# Substitutions in a minibinder against a Caulobacteraceae response regulator

The target is a response regulator from Caulobacteraceae, possibly a single domain of it.

Target sequence: MNSRGRVLIAEDQALIAALIEATLDEEGYLVTTVHSGADAIAALGGSAPPFDVLVTDIRMEPGPDGWTVATAAREARPEIAVVYMTGDSMAAWRARGVAGSVLLAKPFVPEQVLAAIAGLLEGRADP

Starting binder sequence: SRRRFTRERLEEYIERARRRFRENGFDLFERAEKFLENAKDEEEYIERAEQVIDFLSALIEDGPFPYRD

Backbone model:
């Protein structure tokens, strides 16, 4: 049993993925990193045990976008925590984001991802 | 003007950015340095350094430490 949780990172920019992965690894999360929406969906369907957290870029071309990946994640595990990463405005997330999700605007430092995950995993007790 | 980065100019830029972000306490630069150090050859190093500079430039302009000239 891991002490912090299993995190799937879907991010097509190699530097950003590497920075987030390193930060989460150091804090005790078990991290799987993929660089496309198709690979993220494949990981969600094949993972045992299931992921506790999805961290996904919204735009990942070609292939499924982060909206599609997050929907697949919630179908696989309805309680999965979801963090979206975007270079765009907040409006699309308000319309399309899965319930209880968090949005991070690029550019961000990796510690903001860590804080978002921690907040979501503690969030059922959160007022 | 066209930007052309040698290894020395990339390292100089990163050091200036480090001084600018010094007081914020993030491990960003250590991790960025590891990303650069893991490059397999000079060509990959230059490619990775350009990614780091693009990321740092965005943080300076629009990130959690907003500063604009």
């Amino acid at each position: 049993m891991n002490s912090r949780g299993r995190v799937l990172i879907a991010e097509d920019q190699a530097l950003i993925a590497a920075l987030i992965e390193a930060t989460l690894d150091e804090e005790g999360y078990l991290v799987t990193t993929v660089h496309s929406g198709a690979d993220a969906i494949a990981a969600l369907g094949g993972s045992a045990p299931p992921f506790d957290v999805l961290v996904t870029d919204i735009r990942m071309e070609p292939g499924p976008d982060g909206w599609t990946v997050a929907t697949a994640a919630r179908e696989a595990r309805p309680e999965i925590a979801v963090v979206y990463m975007t270079g765009d405005s907040m409006a699309a997330w308000r319309a399309r984001g899965v319930a209880g999700s968090v949005l991070l605007a690029k550019p961000f430092v990796p510690e903001q991802v860590l804080a978002a995950i921690a907040g979501l995993l503690e969030g059922r007790a959160d007022p | 003007s066209r930007r052309r980065f040698t290894r020395e100019r990339l390292e100089e830029y990163i050091e200036r950015a480090r001084r600018r972000f010094r007081e914020n306490g993030f491990d960003l630069f250590e991790r960025a340095e590891k990303f650069l150090e893991n490059a397999k050859d000079e060509e990959e190093y230059i490619e990775r350094a350009e990614q780091v500079i693009d990321f740092l430039s965005a943080l300076i302009e629009d990130g959690p430490f907003p500063y604009r000239d």

Every structure and change in binding described here is a computational prediction, not an experimental observation.

## Round 1: Positions 31 and 35

Changing arginine 31 to asparagine and phenylalanine 35 to lysine, both in the binder's second helix, is expected to hurt. Neither the starting binder nor this variant docks convincingly, so contacts cannot say why. The start remains the working design.

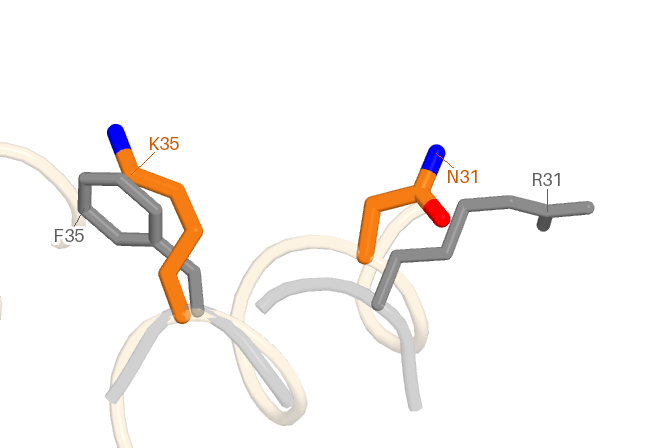
Arginine 31 to asparagine and phenylalanine 35 to lysine, with the old binder overlaid on the new pose; old side chains are gray, new ones orange and target residues blue, though none is near enough to draw here. In every panel, a dashed line is a polar contact in that particular model; some don't hold up in repeat predictions, and the text doesn't count them.

## Round 2: Positions 27 and 51

Aspartate 27 to arginine in helix 2, with glutamine 51 to tryptophan in helix 3, is inferior by the score. Reversing a charge and adding a large ring leaves the binder's placement uncertain.

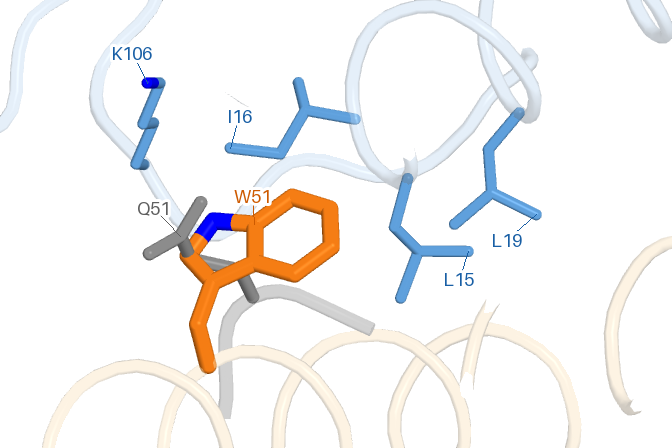
Glutamine 51 to tryptophan near target Leu15, Ile16 and Leu19, with the old binder overlaid on the new pose.

## Round 3: Positions 28 and 62

Leucine 28 to glutamate and aspartate 62 to asparagine are together expected to hurt. Helix 2 gains an acid and helix 3 loses one, but no reliable interface appears.

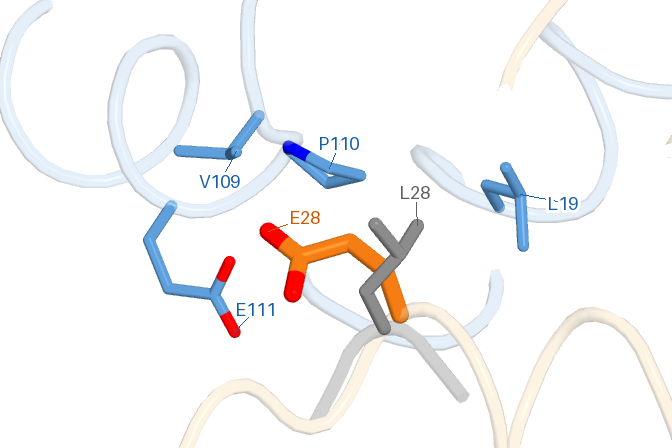
Leucine 28 to glutamate beside target Leu19, Pro110 and Glu111.

## Round 4: Positions 31 and 55

With arginine 31 to phenylalanine and phenylalanine 55 to leucine, the variant is inferior by the score. Helix 2 gains an aromatic ring and helix 3 loses one, and docking stays unresolved.

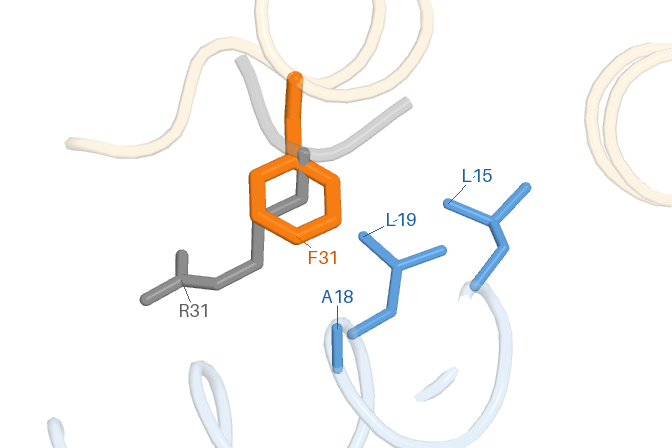
Arginine 31 to phenylalanine near target Leu15, Ala18 and Leu19, with the old binder overlaid on the new pose.

## Round 5: Positions 27, 34 and 35

Three helix 2 substitutions, aspartate 27 to arginine, lysine 34 to leucine and phenylalanine 35 to valine, are expected to hurt. There is again no dependable pose to interpret.

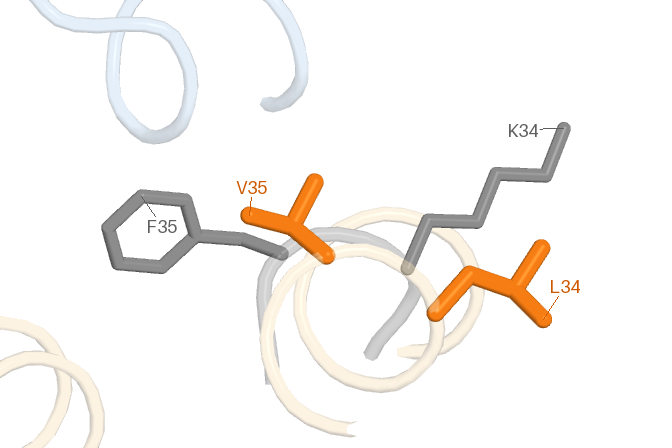
Phenylalanine 35 to valine and lysine 34 to leucine, with the old binder overlaid on the new pose and no target residue in drawing range.

## Round 6: Positions 51, 55 and 63

Glutamine 51 to valine, phenylalanine 55 to valine and, in a loop, glycine 63 to tryptophan give a design that is inferior by the score. Valine generally suits helices poorly, but without a trustworthy complex the cause is unknown.

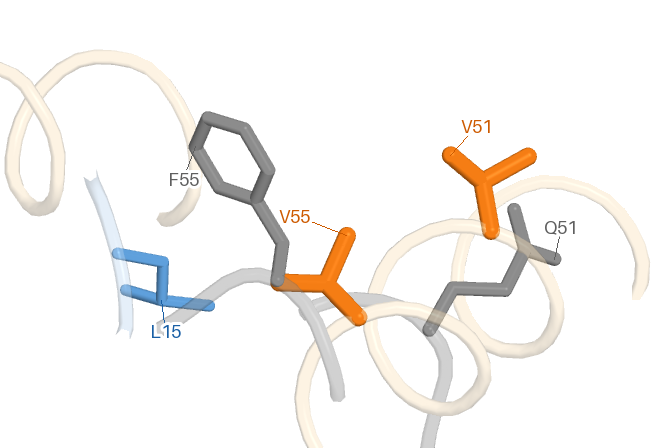
Phenylalanine 55 to valine and glutamine 51 to valine near target Leu15, with the old binder overlaid on the new pose.

## Round 7: Positions 28 and 59

Changing leucine 28 to arginine and leucine 59 to serine is expected to hurt. Helices 2 and 3 each give up a hydrophobic side chain, and the binder still finds no definite site.

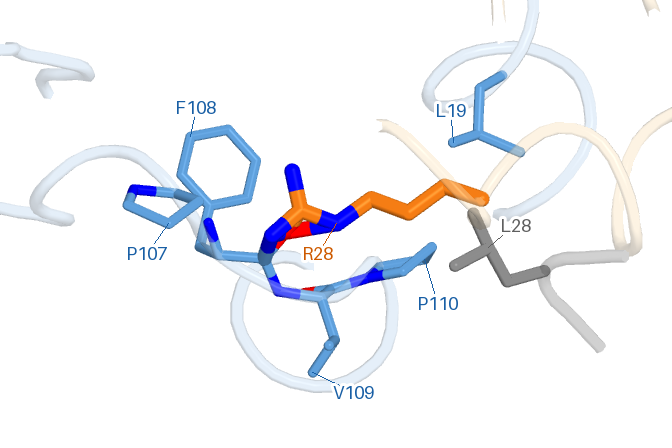
Leucine 28 to arginine beside target Leu19 and Pro107 through Pro110.

## Round 8: Positions 28, 51 and 58

Leucine 28 to phenylalanine, glutamine 51 to methionine and alanine 58 to tryptophan are jointly inferior by the score. Extra hydrophobic bulk on helices 2 and 3 does not settle the pose, and the starting sequence stays in place.

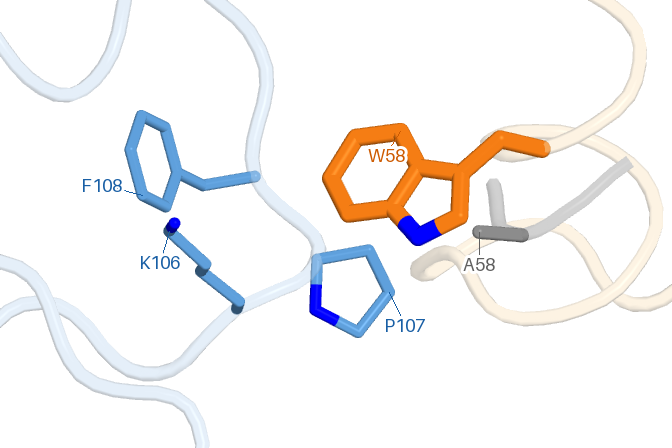
Alanine 58 to tryptophan near target Lys106, Pro107 and Phe108.

## Round 9: Positions 26 and 55

Phenylalanine 26 to glycine, with phenylalanine 55 to tyrosine, is expected to help greatly. A credible interface now appears. The binder's Tyr55 rests against target Leu15 and Leu19 and hydrogen-bonds to the backbone of target Phe108. Tyrosine keeps phenylalanine's ring and adds a hydroxyl, plausibly suiting a spot where a greasy helix face meets exposed loop backbone.

The binder's Gly26, in helix 2, has no lasting contact with the target but could alter how the helix sits, so the credit cannot be divided. Both substitutions enter the working design.

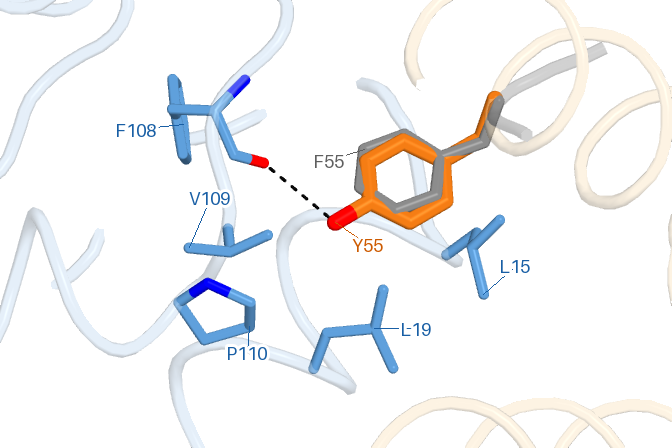
Phenylalanine 55 to tyrosine among target Leu15, Leu19 and Phe108.

## Round 10: Positions 15 and 32

Glutamate 15 to leucine and alanine 32 to leucine make a design that is superior by the score. The binder's Ala32 only grazed target Leu19, whereas Leu32 reaches both target Leu15 and Leu19, probably filling space beside this hydrophobic pair. The binder's Leu28 meanwhile loses contact with target Pro110.

Binder position 15, in helix 1, stays off the interface, though an indirect contribution is possible. Both substitutions are carried forward.

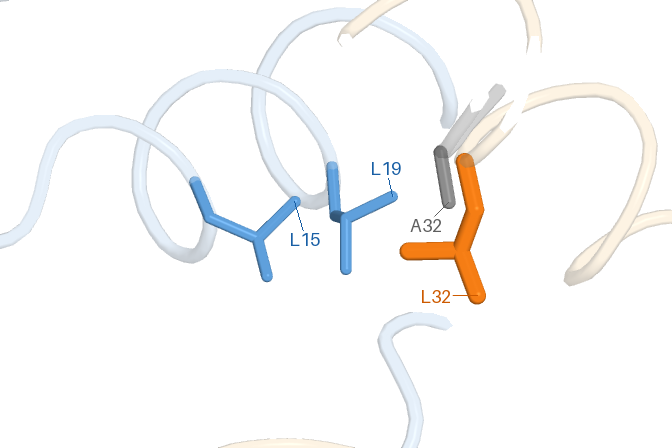
Alanine 32 to leucine beside target Leu15 and Leu19.

## Round 11: Positions 21 and 60

Phenylalanine 21 to tyrosine in helix 1 and isoleucine 60 to glutamate in helix 3 are expected to hurt. Neither position holds a contact with the target before or after, yet the binder's Pro64 leaves target Gln112. The more polar side chains may disturb the binder's own packing, but the contacts offer no direct explanation.

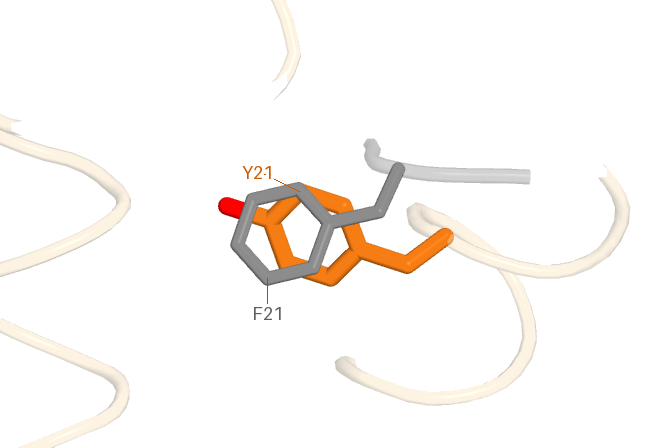
Phenylalanine 21 to tyrosine, with no target residue near enough to show.

## Round 12: Positions 51 and 64

The pairing of glutamine 51 to histidine with proline 64 to tyrosine is inferior by the score. The binder's Gln51 lay against target Leu15 and hydrogen-bonded to its backbone. His51 only brushes that residue, and the binder's Leu32 loses it too.

In the binder's loop, Pro64 touched only target Gln112, while Tyr64 packs against Val109 and Gln112 and hydrogen-bonds to Gln112 and the Pro107 backbone. These gains may be outweighed by looser packing around target Leu15 or by the loss of proline's rigidity.

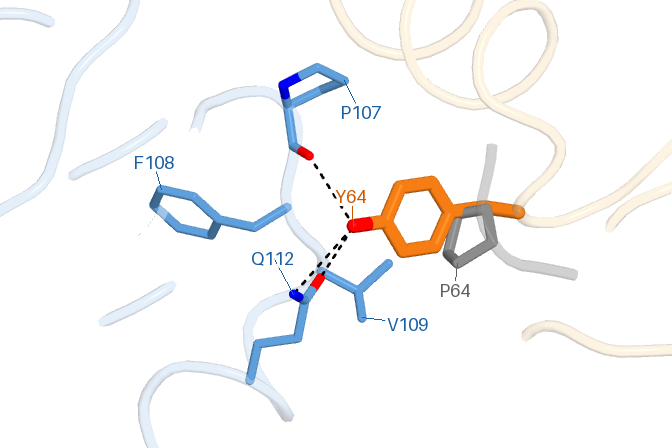
Proline 64 to tyrosine near target Pro107, Val109 and Gln112, with the old binder overlaid on the new pose.

## Round 13: Positions 34 and 68

Lysine 34 to arginine and arginine 68 to leucine leave the prediction essentially unchanged. Neither the helix 2 position nor the one in the binder's tail engages the target in either form. The working design stays as it is.

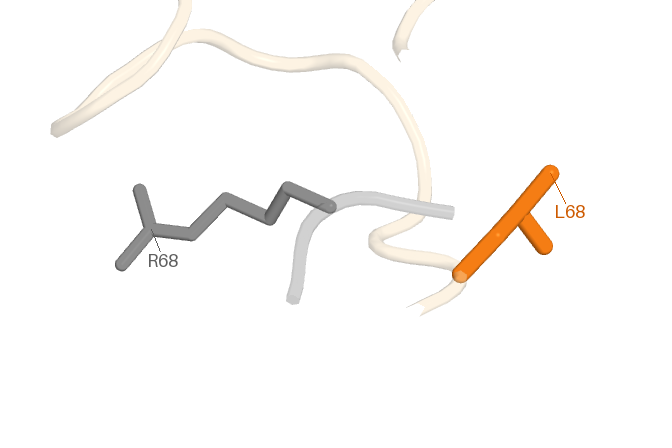
Arginine 68 to leucine, with the old binder overlaid on the new pose and no target residue close by.

## Round 14: Positions 32 and 64

Changing leucine 32 to isoleucine and proline 64 to methionine is expected to hurt. The binder's Ile32 makes only glancing contact with target Leu15 and Leu19, where leucine sat snugly. Isoleucine branches closer to the backbone, which may limit its reach. The binder's Met64 also trades proline's contact with target Gln112 for one with Phe108, so either substitution could be responsible.

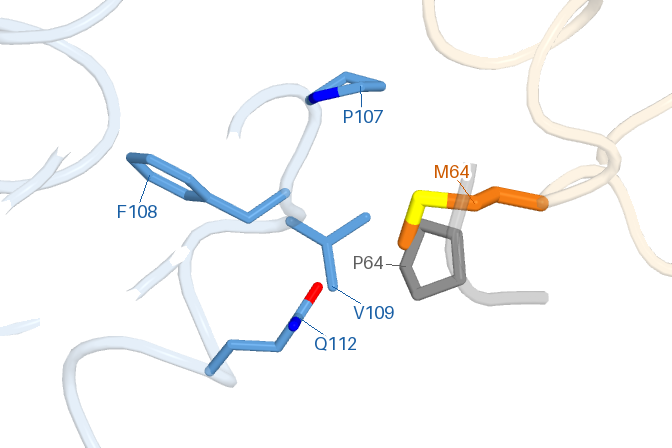
Proline 64 to methionine near target Phe108 and Gln112.

## Round 15: Positions 35, 52 and 58

Phenylalanine 35 to tryptophan, valine 52 to leucine and alanine 58 to isoleucine are far inferior by the score. The model can no longer place the binder reliably. In the working design, Phe35 covers target Ala14, Leu15 and Ala18, Val52 meets target Leu15, and Ala58 sits against target Pro107. All three replacements are larger, suggesting that together they crowd a close fit.

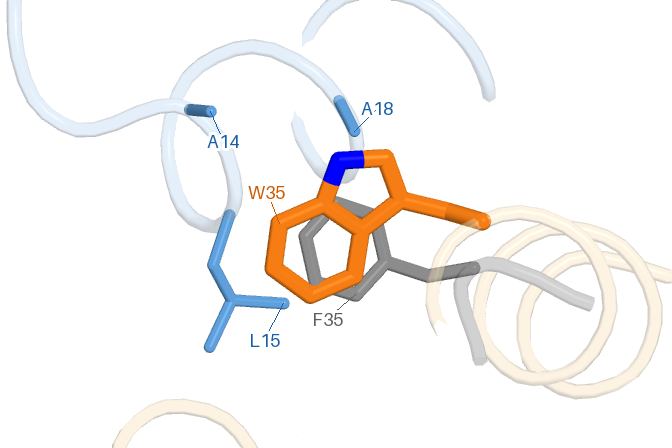
Phenylalanine 35 to tryptophan beside target Ala14, Leu15 and Ala18.

## Round 16: Positions 31 and 32

Arginine 31 to asparagine, with leucine 32 to arginine, is expected to hurt badly. Again the pose becomes uncertain. The binder's Arg31 had lain along target Ala22 and Thr23, hydrogen-bonding to Thr23 and forming a salt bridge with Glu26. Asparagine has neither that length nor that charge. Arginine at binder position 32 would also bring a charge against target Leu15 and Leu19, which is probably costly.

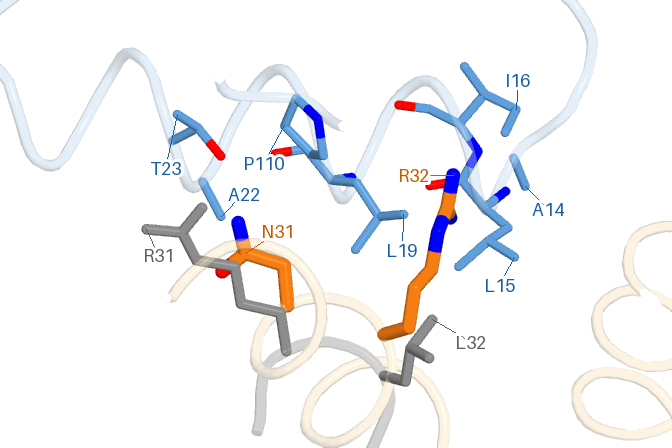
Arginine 31 to asparagine and leucine 32 to arginine near target Leu15, Leu19, Ala22 and Thr23, with the variant overlaid on the earlier pose.

## Round 17: Positions 32 and 52

Leucine 32 to isoleucine, this time with valine 52 to leucine, is inferior by the score. The binder's Ile32 loses target Leu15 and scarcely reaches Leu19. Its Leu52 keeps valine's contact with target Leu15, but its Gln51 no longer hydrogen-bonds to that residue's backbone. Isoleucine has now packed loosely twice, hinting that shape matters at position 32, although it is never tested alone.

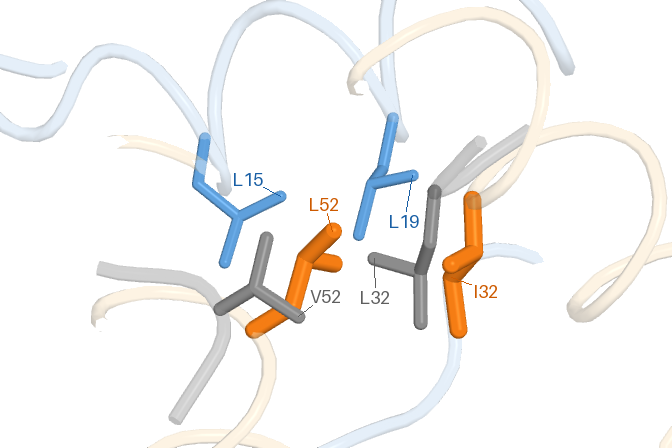
Leucine 32 to isoleucine and valine 52 to leucine beside target Leu15 and Leu19.

## Round 18: Positions 55 and 58

Tyrosine 55 to leucine and alanine 58 to aspartate are expected to hurt severely. No convincing complex remains. The binder's Tyr55 had spanned target Leu15, Ile16 and Leu19 while bonding to the Phe108 backbone, and leucine offers neither ring nor hydroxyl. Aspartate would put a charge where the binder's Ala58 met the nonpolar ring of target Pro107. Either change could plausibly undo the interface.

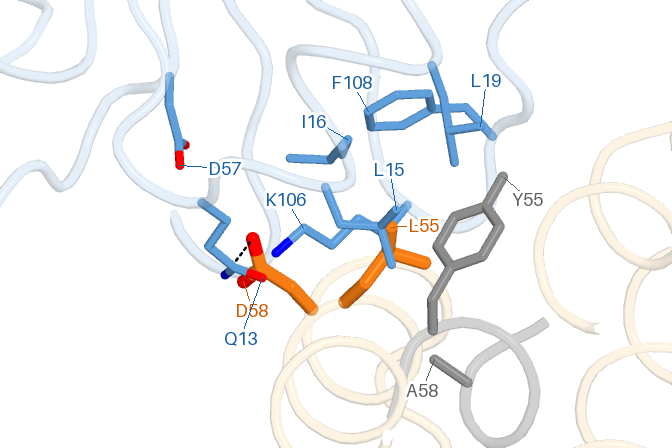
Tyrosine 55 to leucine and alanine 58 to aspartate near target Leu15, Ile16, Leu19, Lys106 and Phe108.

## Round 19: Positions 28, 30 and 51

Leucine 28 to phenylalanine, glutamate 30 to arginine and glutamine 51 to methionine are together expected to help. The binder's Leu28 had been touching target Leu19, and Phe28 instead lies against Pro110, a good partner for an aromatic ring. Its Glu30 had no stable contact, but Arg30 forms a salt bridge with target Glu26. The binder's Asp27 also no longer sits near that same acid, which probably eases repulsion.

The binder's Met51 keeps glutamine's packing against target Leu15 without the hydrogen bond, and its Leu32 now touches only target Leu19. Phe28 and Met51 also appeared in the inferior variant of round 8, alongside Trp58 and before any pose was established, so their value may depend on context. All three substitutions are kept, with none singled out.

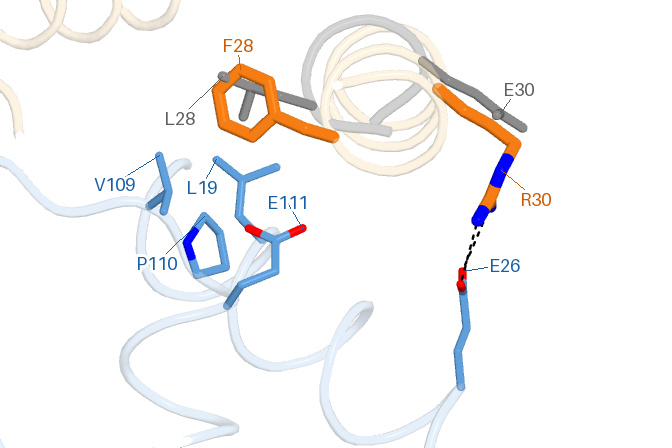
Leucine 28 to phenylalanine and glutamate 30 to arginine near target Leu19, Glu26 and Pro110.

## What the target wants from a binder

The best design combines the substitutions of rounds 9, 10 and 19. It is far superior to the start by the score, and its interface is predicted with confidence.

Final binder sequence: SRRRFTRERLEEYILRARRRFRENGGDFFRRLEKFLENAKDEEEYIERAEMVIDYLSALIEDGPFPYRD

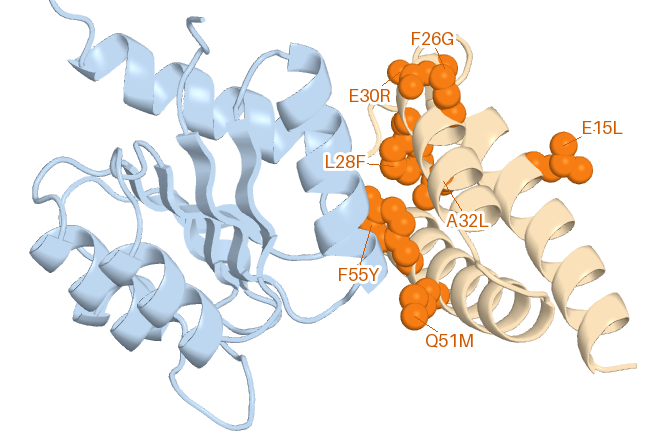
The whole final complex, with the target pale blue, the binder pale orange and side chains that differ from the start as orange spheres.

The predictions favor hydrophobic cover from helices 2 and 3 over target Leu15 and Leu19. Binder position 55 suits tyrosine, which packs on these residues and Ile16 while hydrogen-bonding to the Phe108 backbone. Around it, the binder uses leucine at 32, phenylalanine at 35, methionine at 51 and valine at 52.

Along target Pro107 to Pro110, the favored binder residues are nonpolar: a small alanine at 58, leucine at 59 and phenylalanine at 28. The acidic edge calls for long, positive side chains, with the binder's Arg30 pairing with target Glu26 and its Arg31 with both Glu26 and Glu111.

The predictions argue against charge at binder positions 32 and 58, isoleucine at 32, shortening Arg31, replacing Tyr55 with leucine, and enlarging 35, 52 and 58 together. Added loop contacts at position 64 bring no net gain in the variant that makes them. Because every round changes several residues, these preferences are inferences from combinations.